# Editing an antibody Fv against an acylphosphatase

The surface in question belongs to the acylphosphatase of Aminomonas paucivorans. It spans a glycine-rich loop, the start of a helix and neighbouring strands and loops, and it carries several arginines and a tryptophan. All structures and binding effects here are computed predictions, and none has been measured.

Target sequence: MDRKRPEPQLLCRRFLVEGRVQGVGFRRAGAEMARGLGLDGWIRNRGDRVEVLVQGAPEAVGAFARWLAQGPPWARVGCVKTWEEHPVPSGFCILPSVEEEDG

Starting Fv: VH: EVQLVESGGGLVQPDGSLRLSCAVSGYSVLEGYYWNWIRQTPGKGLEWVASVDIEGDKSYNPSVKGRITISRDGSKNTFYLQMNSLRAEDTAVYYCAKATPIDDSFSTDVWGQGTLVTVSS VL: DIQLTQSPSSLSASVGDRVTITCRASKSLKLKETNILNWYQQKPGRAPKLLIYAASKLQSGVPSRFSGSGSGTDFTLTISSLQPEDFATYYCQQILNRRVTFGQGTKVEIK

Predicted structure:
Amino acid sequence: MDRKRPEPQLLCRRFLVEGRVQGVGFRRAGAEMARGLGLDGWIRNRGDRVEVLVQGAPEAVGAFARWLAQGPPWARVGCVKTWEEHPVPSGFCILPSVEEEDG
Amino acid sequence: EVQLVESGGGLVQPDGSLRLSCAVSGYSVLEGYYWNWIRQTPGKGLEWVASVDIEGDKSYNPSVKGRITISRDGSKNTFYLQMNSLRAEDTAVYYCAKATPIDDSFSTDVWGQGTLVTVSS
Amino acid sequence: DIQLTQSPSSLSASVGDRVTITCRASKSLKLKETNILNWYQQKPGRAPKLLIYAASKLQSGVPSRFSGSGSGTDFTLTISSLQPEDFATYYCQQILNRRVTFGQGTKVEIK
Repeated sequence: MDRKRPEPQLLCRRFLVEGRVQGVGFRRAGAEMARGLGLDGWIRNRGDRVEVLVQGAPEAVGAFARWLAQGPPWARVGCVKTWEEHPVPSGFCILPSVEEEDG
Repeated sequence: EVQLVESGGGLVQPDGSLRLSCAVSGYSVLEGYYWNWIRQTPGKGLEWVASVDIEGDKSYNPSVKGRITISRDGSKNTFYLQMNSLRAEDTAVYYCAKATPIDDSFSTDVWGQGTLVTVSS
Repeated sequence: DIQLTQSPSSLSASVGDRVTITCRASKSLKLKETNILNWYQQKPGRAPKLLIYAASKLQSGVPSRFSGSGSGTDFTLTISSLQPEDFATYYCQQILNRRVTFGQGTKVEIK
């Protein structure tokens, strides 16, 4: 018996991650995690924070958000701010670092 | 065993330039969490100069900003300190060092032997 | 930047004495449950050697007469019974973020 799958709705969410999150391999680990979950988006440093956007199936976005709360082994994540965003093109990349202001 | 060996020190004239090298053995320079340059003026304390982290991001002591550049070369397994516009105050023994995770902290656990830079007045 | 101030700058002591050195940070060094402060010993002509990490944890191979304590902004290195090989200069260090700061050092001399 073959069950029909509904066409997945895509979620697109942005996160700002605070704490000891730079210099601990966070962007490399985040990109690996996002690709392993089949997520589109990007990750970068913004000032002293890590900023990441992911797009994909709700389950994958949820799994990524749970991972963000811990980060790679030597990260010490504090506050994570998140909100919905507009859809983005497929693929996942690491973007150049930016400054805090001029959002 | 991880070993660090500094080279490139010596006598240099004011406003001159000098490039220090830190050869790394027993570990990949691209996999280290923090590679540091730390200097010590004779008879005085330790002063951090610059770091490059595992992601390639660089940090500098404000006292040397604009005059000093840190870099890594994975093919030679070496990291460098390029020093420009040298002043008498830059006379010091320069150590390269590796800071790594240890339990829930980071510590500078491997140091080179130091190389002396003398800026003649 | 985070400034570290050690006290005293120097001291004279005899073998067997209890020695206490303090380090005060201009900002809290506590990240969640861990204080990101290290202590180093340096003898003349040699590179520094790690003694204590995370404020209170003893590095492997370091004698148990060395101990660290403190939290937040105030930290202490204690040598419970000073030995001849302990005459050296001691530095505290923070590496909370990508920026590194050392205290100015405390020289321990033989009386």

Binder residues are marked VH or VL and numbered sequentially along each chain, while unmarked residues belong to the target. Each trial is compared with the template, the best design so far.

## Trial 1

Q: The starting Fv has no reliable pose, so its contacts are unknown. If we introduce VL K32Y and VL R98K, should we expect it to improve?

A: Yes, improvement is expected. VL Y32 packs against R76 and hydrogen-bonds to its backbone, while VL K98 hydrogen-bonds to Q22. Removing a positive charge near R76 plausibly helps, though either edit could be responsible. Both enter the template.

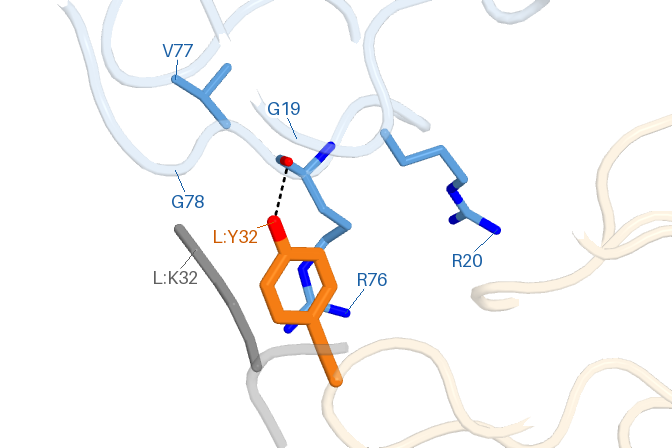
VL K32Y near G19, R20 and R76, with the old side chain gray, the new one orange and target residues blue. Dashes in these pictures mark polar contacts in a single prediction; only those that persist from model to model count as bonds in the text.

## Trial 2

Q: VH Y33 rests against V24 and W74. VH D104 forms a salt bridge with R76 and a backbone hydrogen bond to R20. Would VH Y33S with VH D104G be considered affinity-maturing?

A: No, predicted affinity erodes sharply, and no dependable pose remains. This template may be unable to spare a ring and a charge pair together.

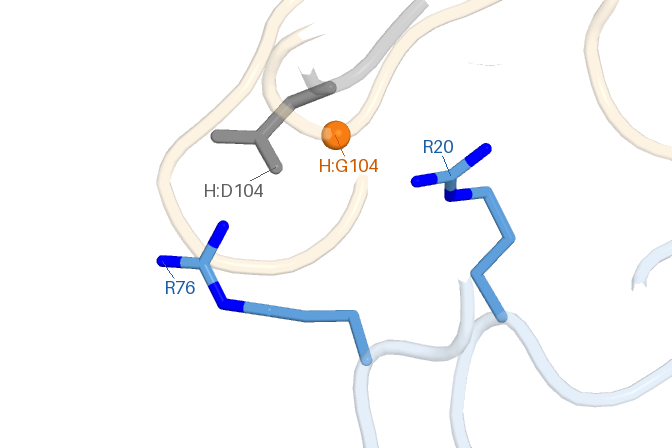
VH D104G beside R20 and R76.

## Trial 3

Q: VH Y33 contacts V24 and W74, while VH D57 pairs with R27 and hydrogen-bonds to N45. How would you characterise the outcome of VH Y33Q with VH D57N?

A: Predicted binding is severely impaired, and the pose becomes uncertain. Asparagine keeps aspartate's shape but lacks the charge that attracts R27. That could explain the drop, as could the edit at VH 33.

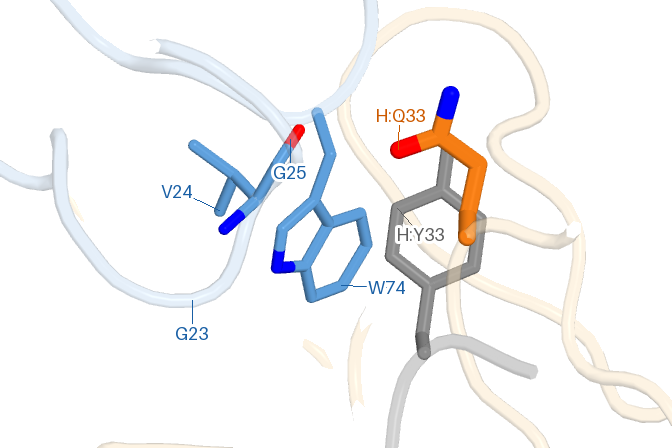
VH Y33Q near G23, V24, G25 and W74.

## Trial 4

Q: VH D53 forms a salt bridge with R27, and VH F106 lies against V24. Should we expect VH D53N and VH F106Y to improve the binder?

A: No, expect a steep decline, with no convincing pose. R27 loses an acidic partner and a hydroxyl is added at a nonpolar contact. Either might be costly.

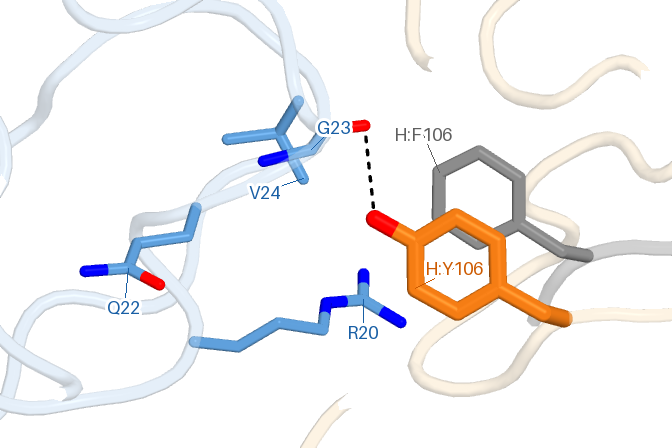
VH F106Y near R20, Q22, G23 and V24.

## Trial 5

Q: VL Y32 packs against R76 and bonds to its backbone, whereas VL I95 has no lasting target contact. Would VL Y32L with VL I95E mature affinity?

A: No, predicted affinity stays about flat, and the template stands. VL L32 still packs against R76, as VH D104 now does, and VL E95 gains a salt bridge and a backbone hydrogen bond with R20. However, VH E31 loses its salt bridge with R28, and VH D104 its bond to R20. Gains and losses seem to cancel.

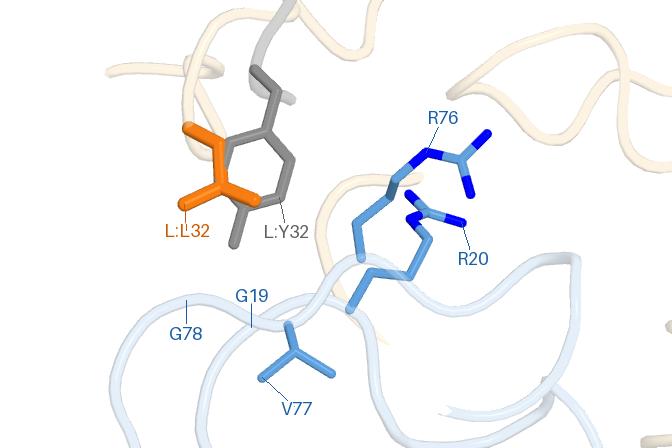
VL Y32L near G19, R20, R76, V77 and G78.

## Trial 6

Q: VH D104 engages R76 and R20, and VH S105 only grazes R20. What outcome follows from VH D104G with VH S105T?

A: Modelled binding is greatly impaired, with no settled pose. Glycine removes the charge facing R76, and branched threonine may alter the shape of CDR-H3. Both trials with VH D104G so far have fared badly, but neither isolates it.

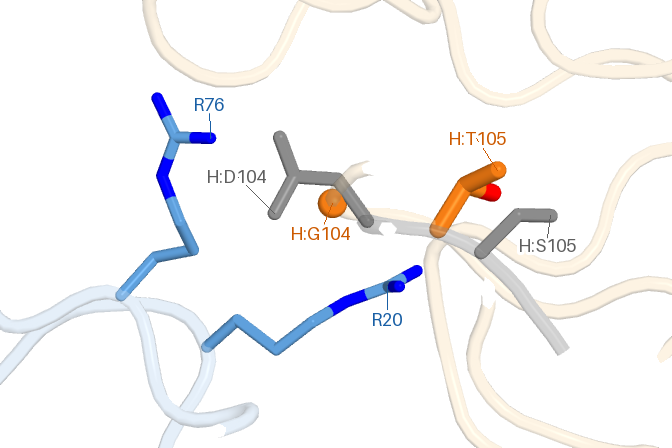
VH D104G and VH S105T beside R20 and R76.

## Trial 7

Q: VH I54 brushes G25 and R28, and VL Y32 sits against R76. If we introduce VH I54Y and VL Y32Q, should the binder improve?

A: No, expect a large decline and an unreliable pose. Tyrosine may be too bulky near the start of the target's helix, or polar glutamine may pack poorly against R76.

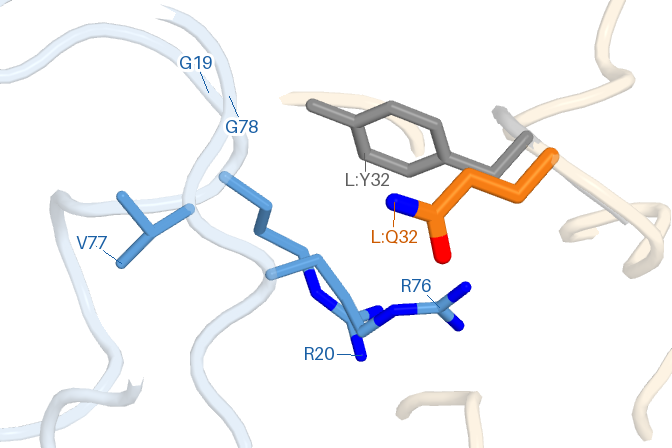
VL Y32Q, laid onto the earlier design's pose, near G19, R20 and R76.

## Trial 8

Q: VH L30 makes a backbone hydrogen bond to R28, and VH F106 contacts V24. Would VH L30Y with VH F106Q count as affinity-maturing?

A: No, predicted affinity erodes, and the pose is in doubt. A backbone bond needs no particular side chain, so suspicion leans toward the polar replacement beside V24, although the added bulk at VH 30 could also matter.

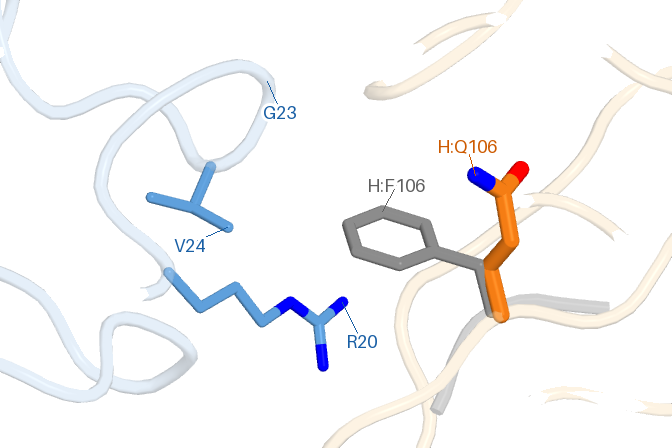
VH F106Q near R20, G23 and V24.

## Trial 9

Q: VH D53 pairs with R27, while VH D103 scarcely reaches W74. How would you characterise VH D53R with VH D103F?

A: Predicted binding is badly impaired, and no trustworthy pose emerges. An arginine facing R27 probably turns attraction into repulsion. The second edit also removes an acid from a binder facing a positive surface.

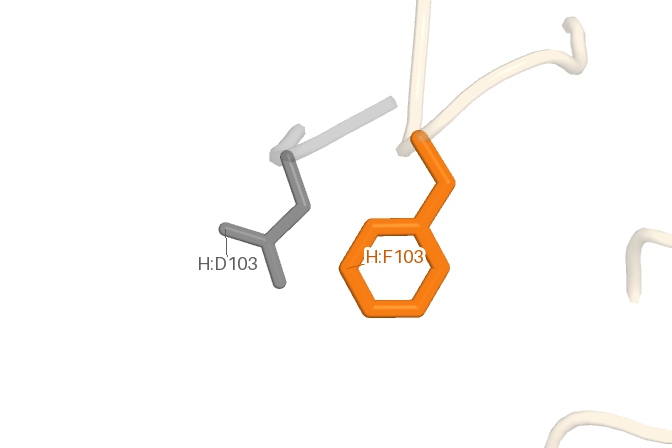
VH D103F, with no target residue close enough to be drawn.

## Trial 10

Q: VH D53 forms a salt bridge with R27, and VL Y32 meets the side chain and backbone of R76. Should we expect improvement from VH D53E with VL Y32L?

A: Yes, improvement is expected, and both edits join the template. VH E53 keeps the salt bridge, and VL L32 packs against G19 as well as R76. VH D57 switches its hydrogen bond from N45 to S97, VH D103 gains a backbone bond to R20, and VH F106 reaches G23.

Glutamate preserves the charge with a longer reach, which may let the interface settle differently. VL Y32L brought no gain with another partner in trial 5, so the credit stays with the pair.

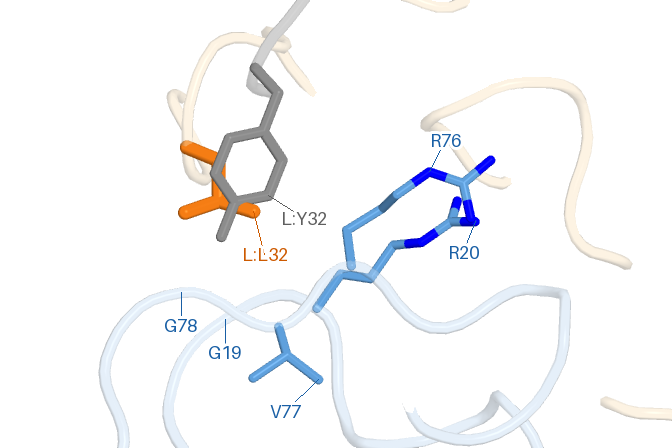
VL Y32L near G19, R20, R76, V77 and G78.

## Trial 11

Q: VL L31 packs against G19 and R20, and VL I95 makes no consistent contact. Would VL L31Y with VL I95E be an affinity-maturing change?

A: No, computed affinity erodes. VL Y31 keeps the packing and hydrogen-bonds to the backbone of both residues, VL E95 pairs with R20, and VH D57 regains N45. Yet VH D103 and VH S105 lose their backbone bonds to R20, and VH F106 leaves G23. The new VL contacts appear to come at the expense of CDR-H3.

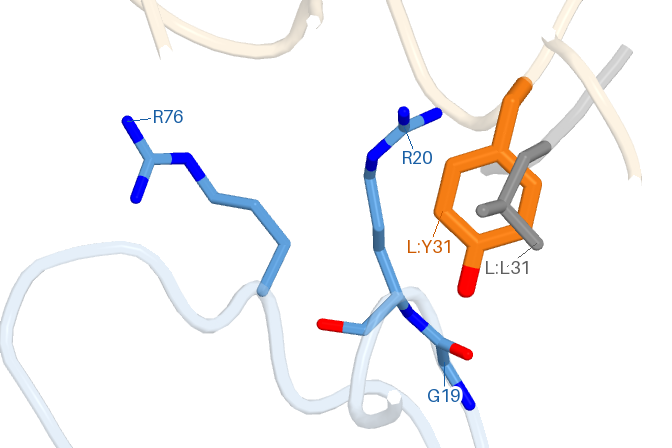
VL L31Y near G19, R20 and R76.

## Trial 12

Q: VH Y33 lies against V24 and W74, which VH I102 touches only faintly. What is the outcome of VH Y33R with VH I102M?

A: Predicted binding is heavily impaired, with no credible pose. A long, positive side chain seems ill suited to a nonpolar patch among arginines, though the methionine may contribute.

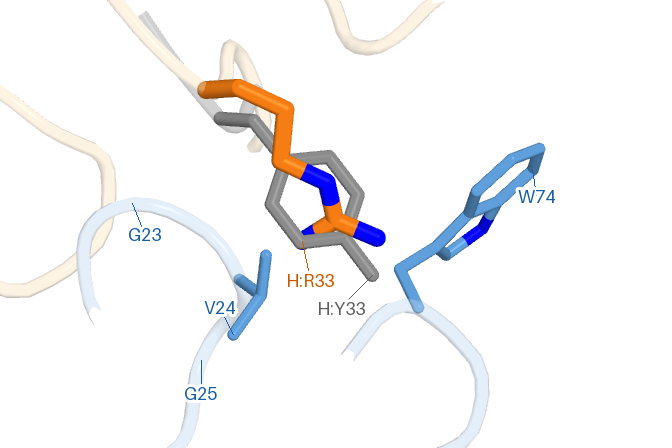
VH Y33R near G23, V24, G25 and W74.

## Trial 13

Q: VH Y33 contacts V24 and W74, and VH D57 binds R27 and S97. If we introduce VH Y33H and VH D57N, should we expect a better binder?

A: No, expect a major decline and no firm pose. Keeping a ring at VH 33 does not save the pair. As in trial 3, neutralising a partner of R27 is a plausible but unisolated cause.

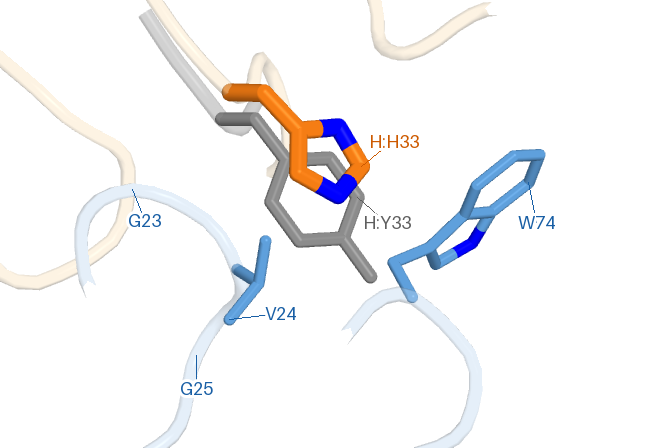
VH Y33H near G23, V24, G25 and W74.

## Trial 14

Q: VH Y33 packs against V24 and W74, and VH D104 pairs with R76. Would VH Y33S with VH D104G mature affinity on the present template?

A: Yes, predicted affinity rises greatly, and both edits are carried forward. VH S33 hydrogen-bonds to the backbone of G23 and still packs against W74, while VH G104 just skims R20 and R76. VH I54 now meets G23, and VH D57 regains N45. VH F106 leaves G23 and V24, and VH D103 loses its bond to R20.

Smaller side chains may let the binder nestle against the glycine-rich loop. The same pair fared far worse in trial 2, so its value depends on VH E53, VL L32 or both.

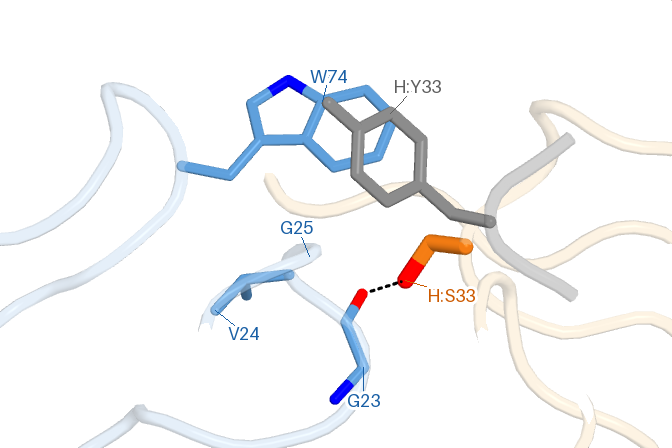
VH Y33S near G23, V24, G25 and W74.

## Trial 15

Q: VH I102 has no stable target contact, and VL L32 packs against G19, R76 and G78. How would you characterise VH I102W with VL L32M?

A: Modelled binding is strongly impaired. VH W102 finds no steady partner, and VL M32 adds V77 to the existing contacts. VL L31 slips off G19, while VH L30 and VH G104 gain backbone bonds to R28 and R20, respectively. These contacts do not explain so large a drop.

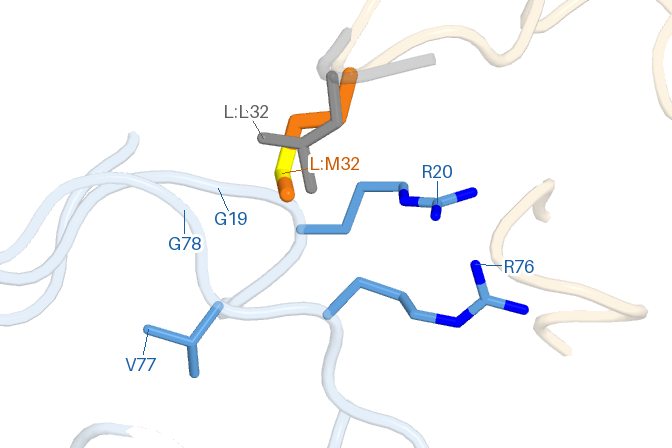
VL L32M near G19, R20, R76, V77 and G78.

## Trial 16

Q: VH S33 engages G23 and W74, and VL K98 lightly touches Q22, G47 and D48. Should we expect VH S33Y with VL K98R to improve the binder?

A: No, expect a sharp decline. VL R98 packs against Q22 and hydrogen-bonds to it and to the G47 backbone. VH Y33 covers V24 and W74 but lacks serine's bond to G23. VH F106 returns to G23 as VH I54 leaves it, and VH D57 loses N45. Much of trial 14's rearrangement reverses, suggesting that serine suits this template, though the arginine could share the blame.

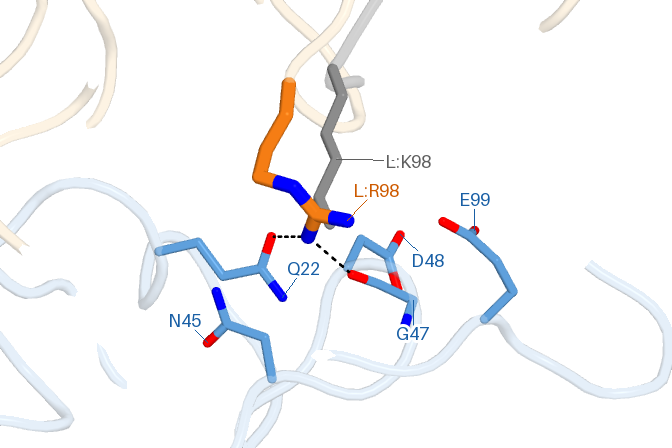
VL K98R near Q22, N45, G47, D48 and E99.

## Trial 17

Q: VH E31 forms a salt bridge with R28, and VH P101 rests against W74. Would VH E31Q with VH P101V be considered affinity-maturing?

A: No, predicted affinity erodes severely. VH Q31 loses the salt bridge and merely brushes W74, against which VH V101 still packs. VH G104 gains a backbone bond to R20, and VL N97 meets D48. The missing charge may be responsible, or the loss of proline's rigidity.

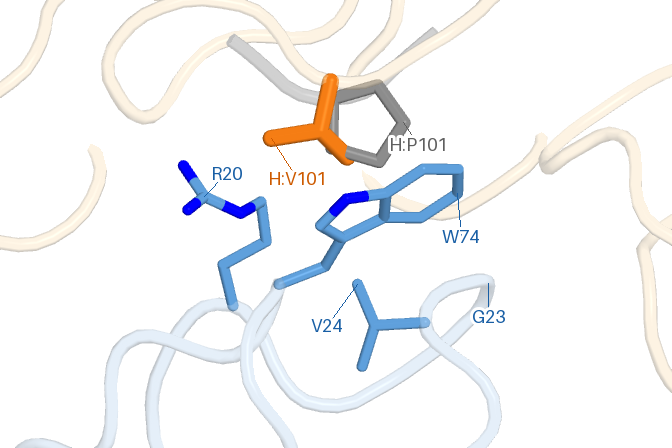
VH P101V near R20, G23, V24 and W74.

## Trial 18

Q: VH L30 hardly touches R28, and VH G104 is only glancingly near R20 and R76. What outcome follows from VH L30E with VH G104D?

A: Predicted binding is essentially unchanged, so the template stays. VH E30 remains marginal, while VH D104 packs against R76 and restores that salt bridge. VH D103 regains its backbone bond to R20, and VL N97 contacts D48. Glycine at VH 104 therefore seems dispensable here, hinting that serine matters more in trial 14.

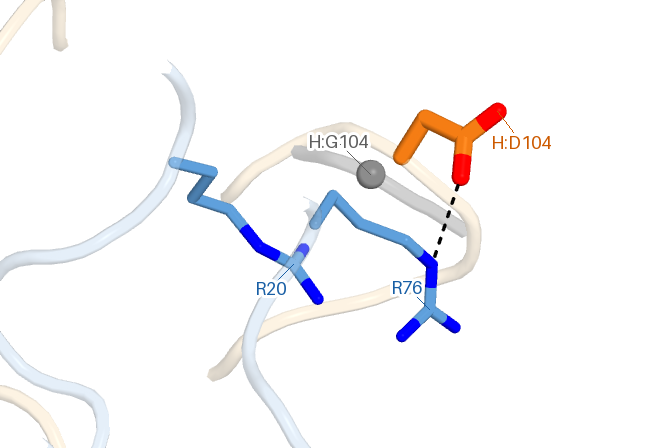
VH G104D beside R20 and R76.

## The best design

The design from trial 14 is best overall. It has a confidently modelled interface and is predicted to bind far better than the start. It carries VH Y33S, VH D53E, VH D104G, VL K32L and VL R98K.

Final Fv: VH: EVQLVESGGGLVQPDGSLRLSCAVSGYSVLEGSYWNWIRQTPGKGLEWVASVEIEGDKSYNPSVKGRITISRDGSKNTFYLQMNSLRAEDTAVYYCAKATPIDGSFSTDVWGQGTLVTVSS VL: DIQLTQSPSSLSASVGDRVTITCRASKSLKLLETNILNWYQQKPGRAPKLLIYAASKLQSGVPSRFSGSGSGTDFTLTISSLQPEDFATYYCQQILNKRVTFGQGTKVEIK

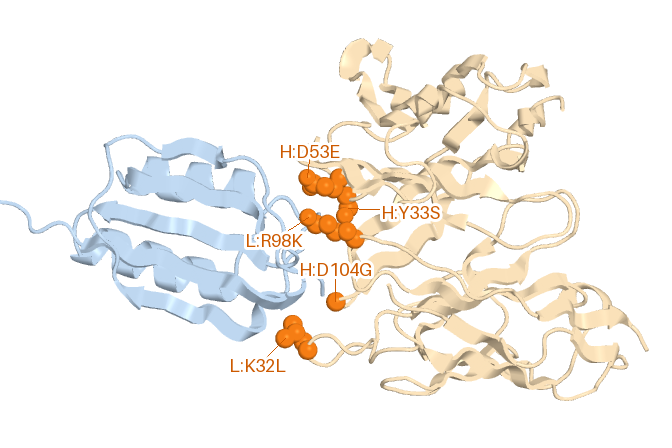
The final complex, with the target pale blue, the binder pale orange and side chains that differ from the start as orange spheres.

## What this target wants

The predictions favor acids facing the helix arginines. VH E53, VH E55 and VH D57 surround R27, and VH E31 pairs with R28. VH E55, which no trial edits, also hydrogen-bonds to the backbone of F26, R27 and R28.

At the glycine-rich loop, they favor a small hydrogen-bonding serine at VH 33 once VH E53 and VL L32 are present, with VH Y34 and VH I54 packing against G23. VH S33 and VH P101 cover W74. Nonpolar side chains suit the strands, where VL L31, VL L32 and VH F106 together cover G19, R20, R76 and G78.

The predictions disfavor neutralising or reversing the acids at VH 31, VH 53 and VH 57, and adding bulk at VH 54, VH 102 or VL 31, although each was tested only alongside another edit. Extra salt bridges to R20 or R76 bring no predicted gain in the pairs tried, so a new contact is best judged by what happens to the whole interface.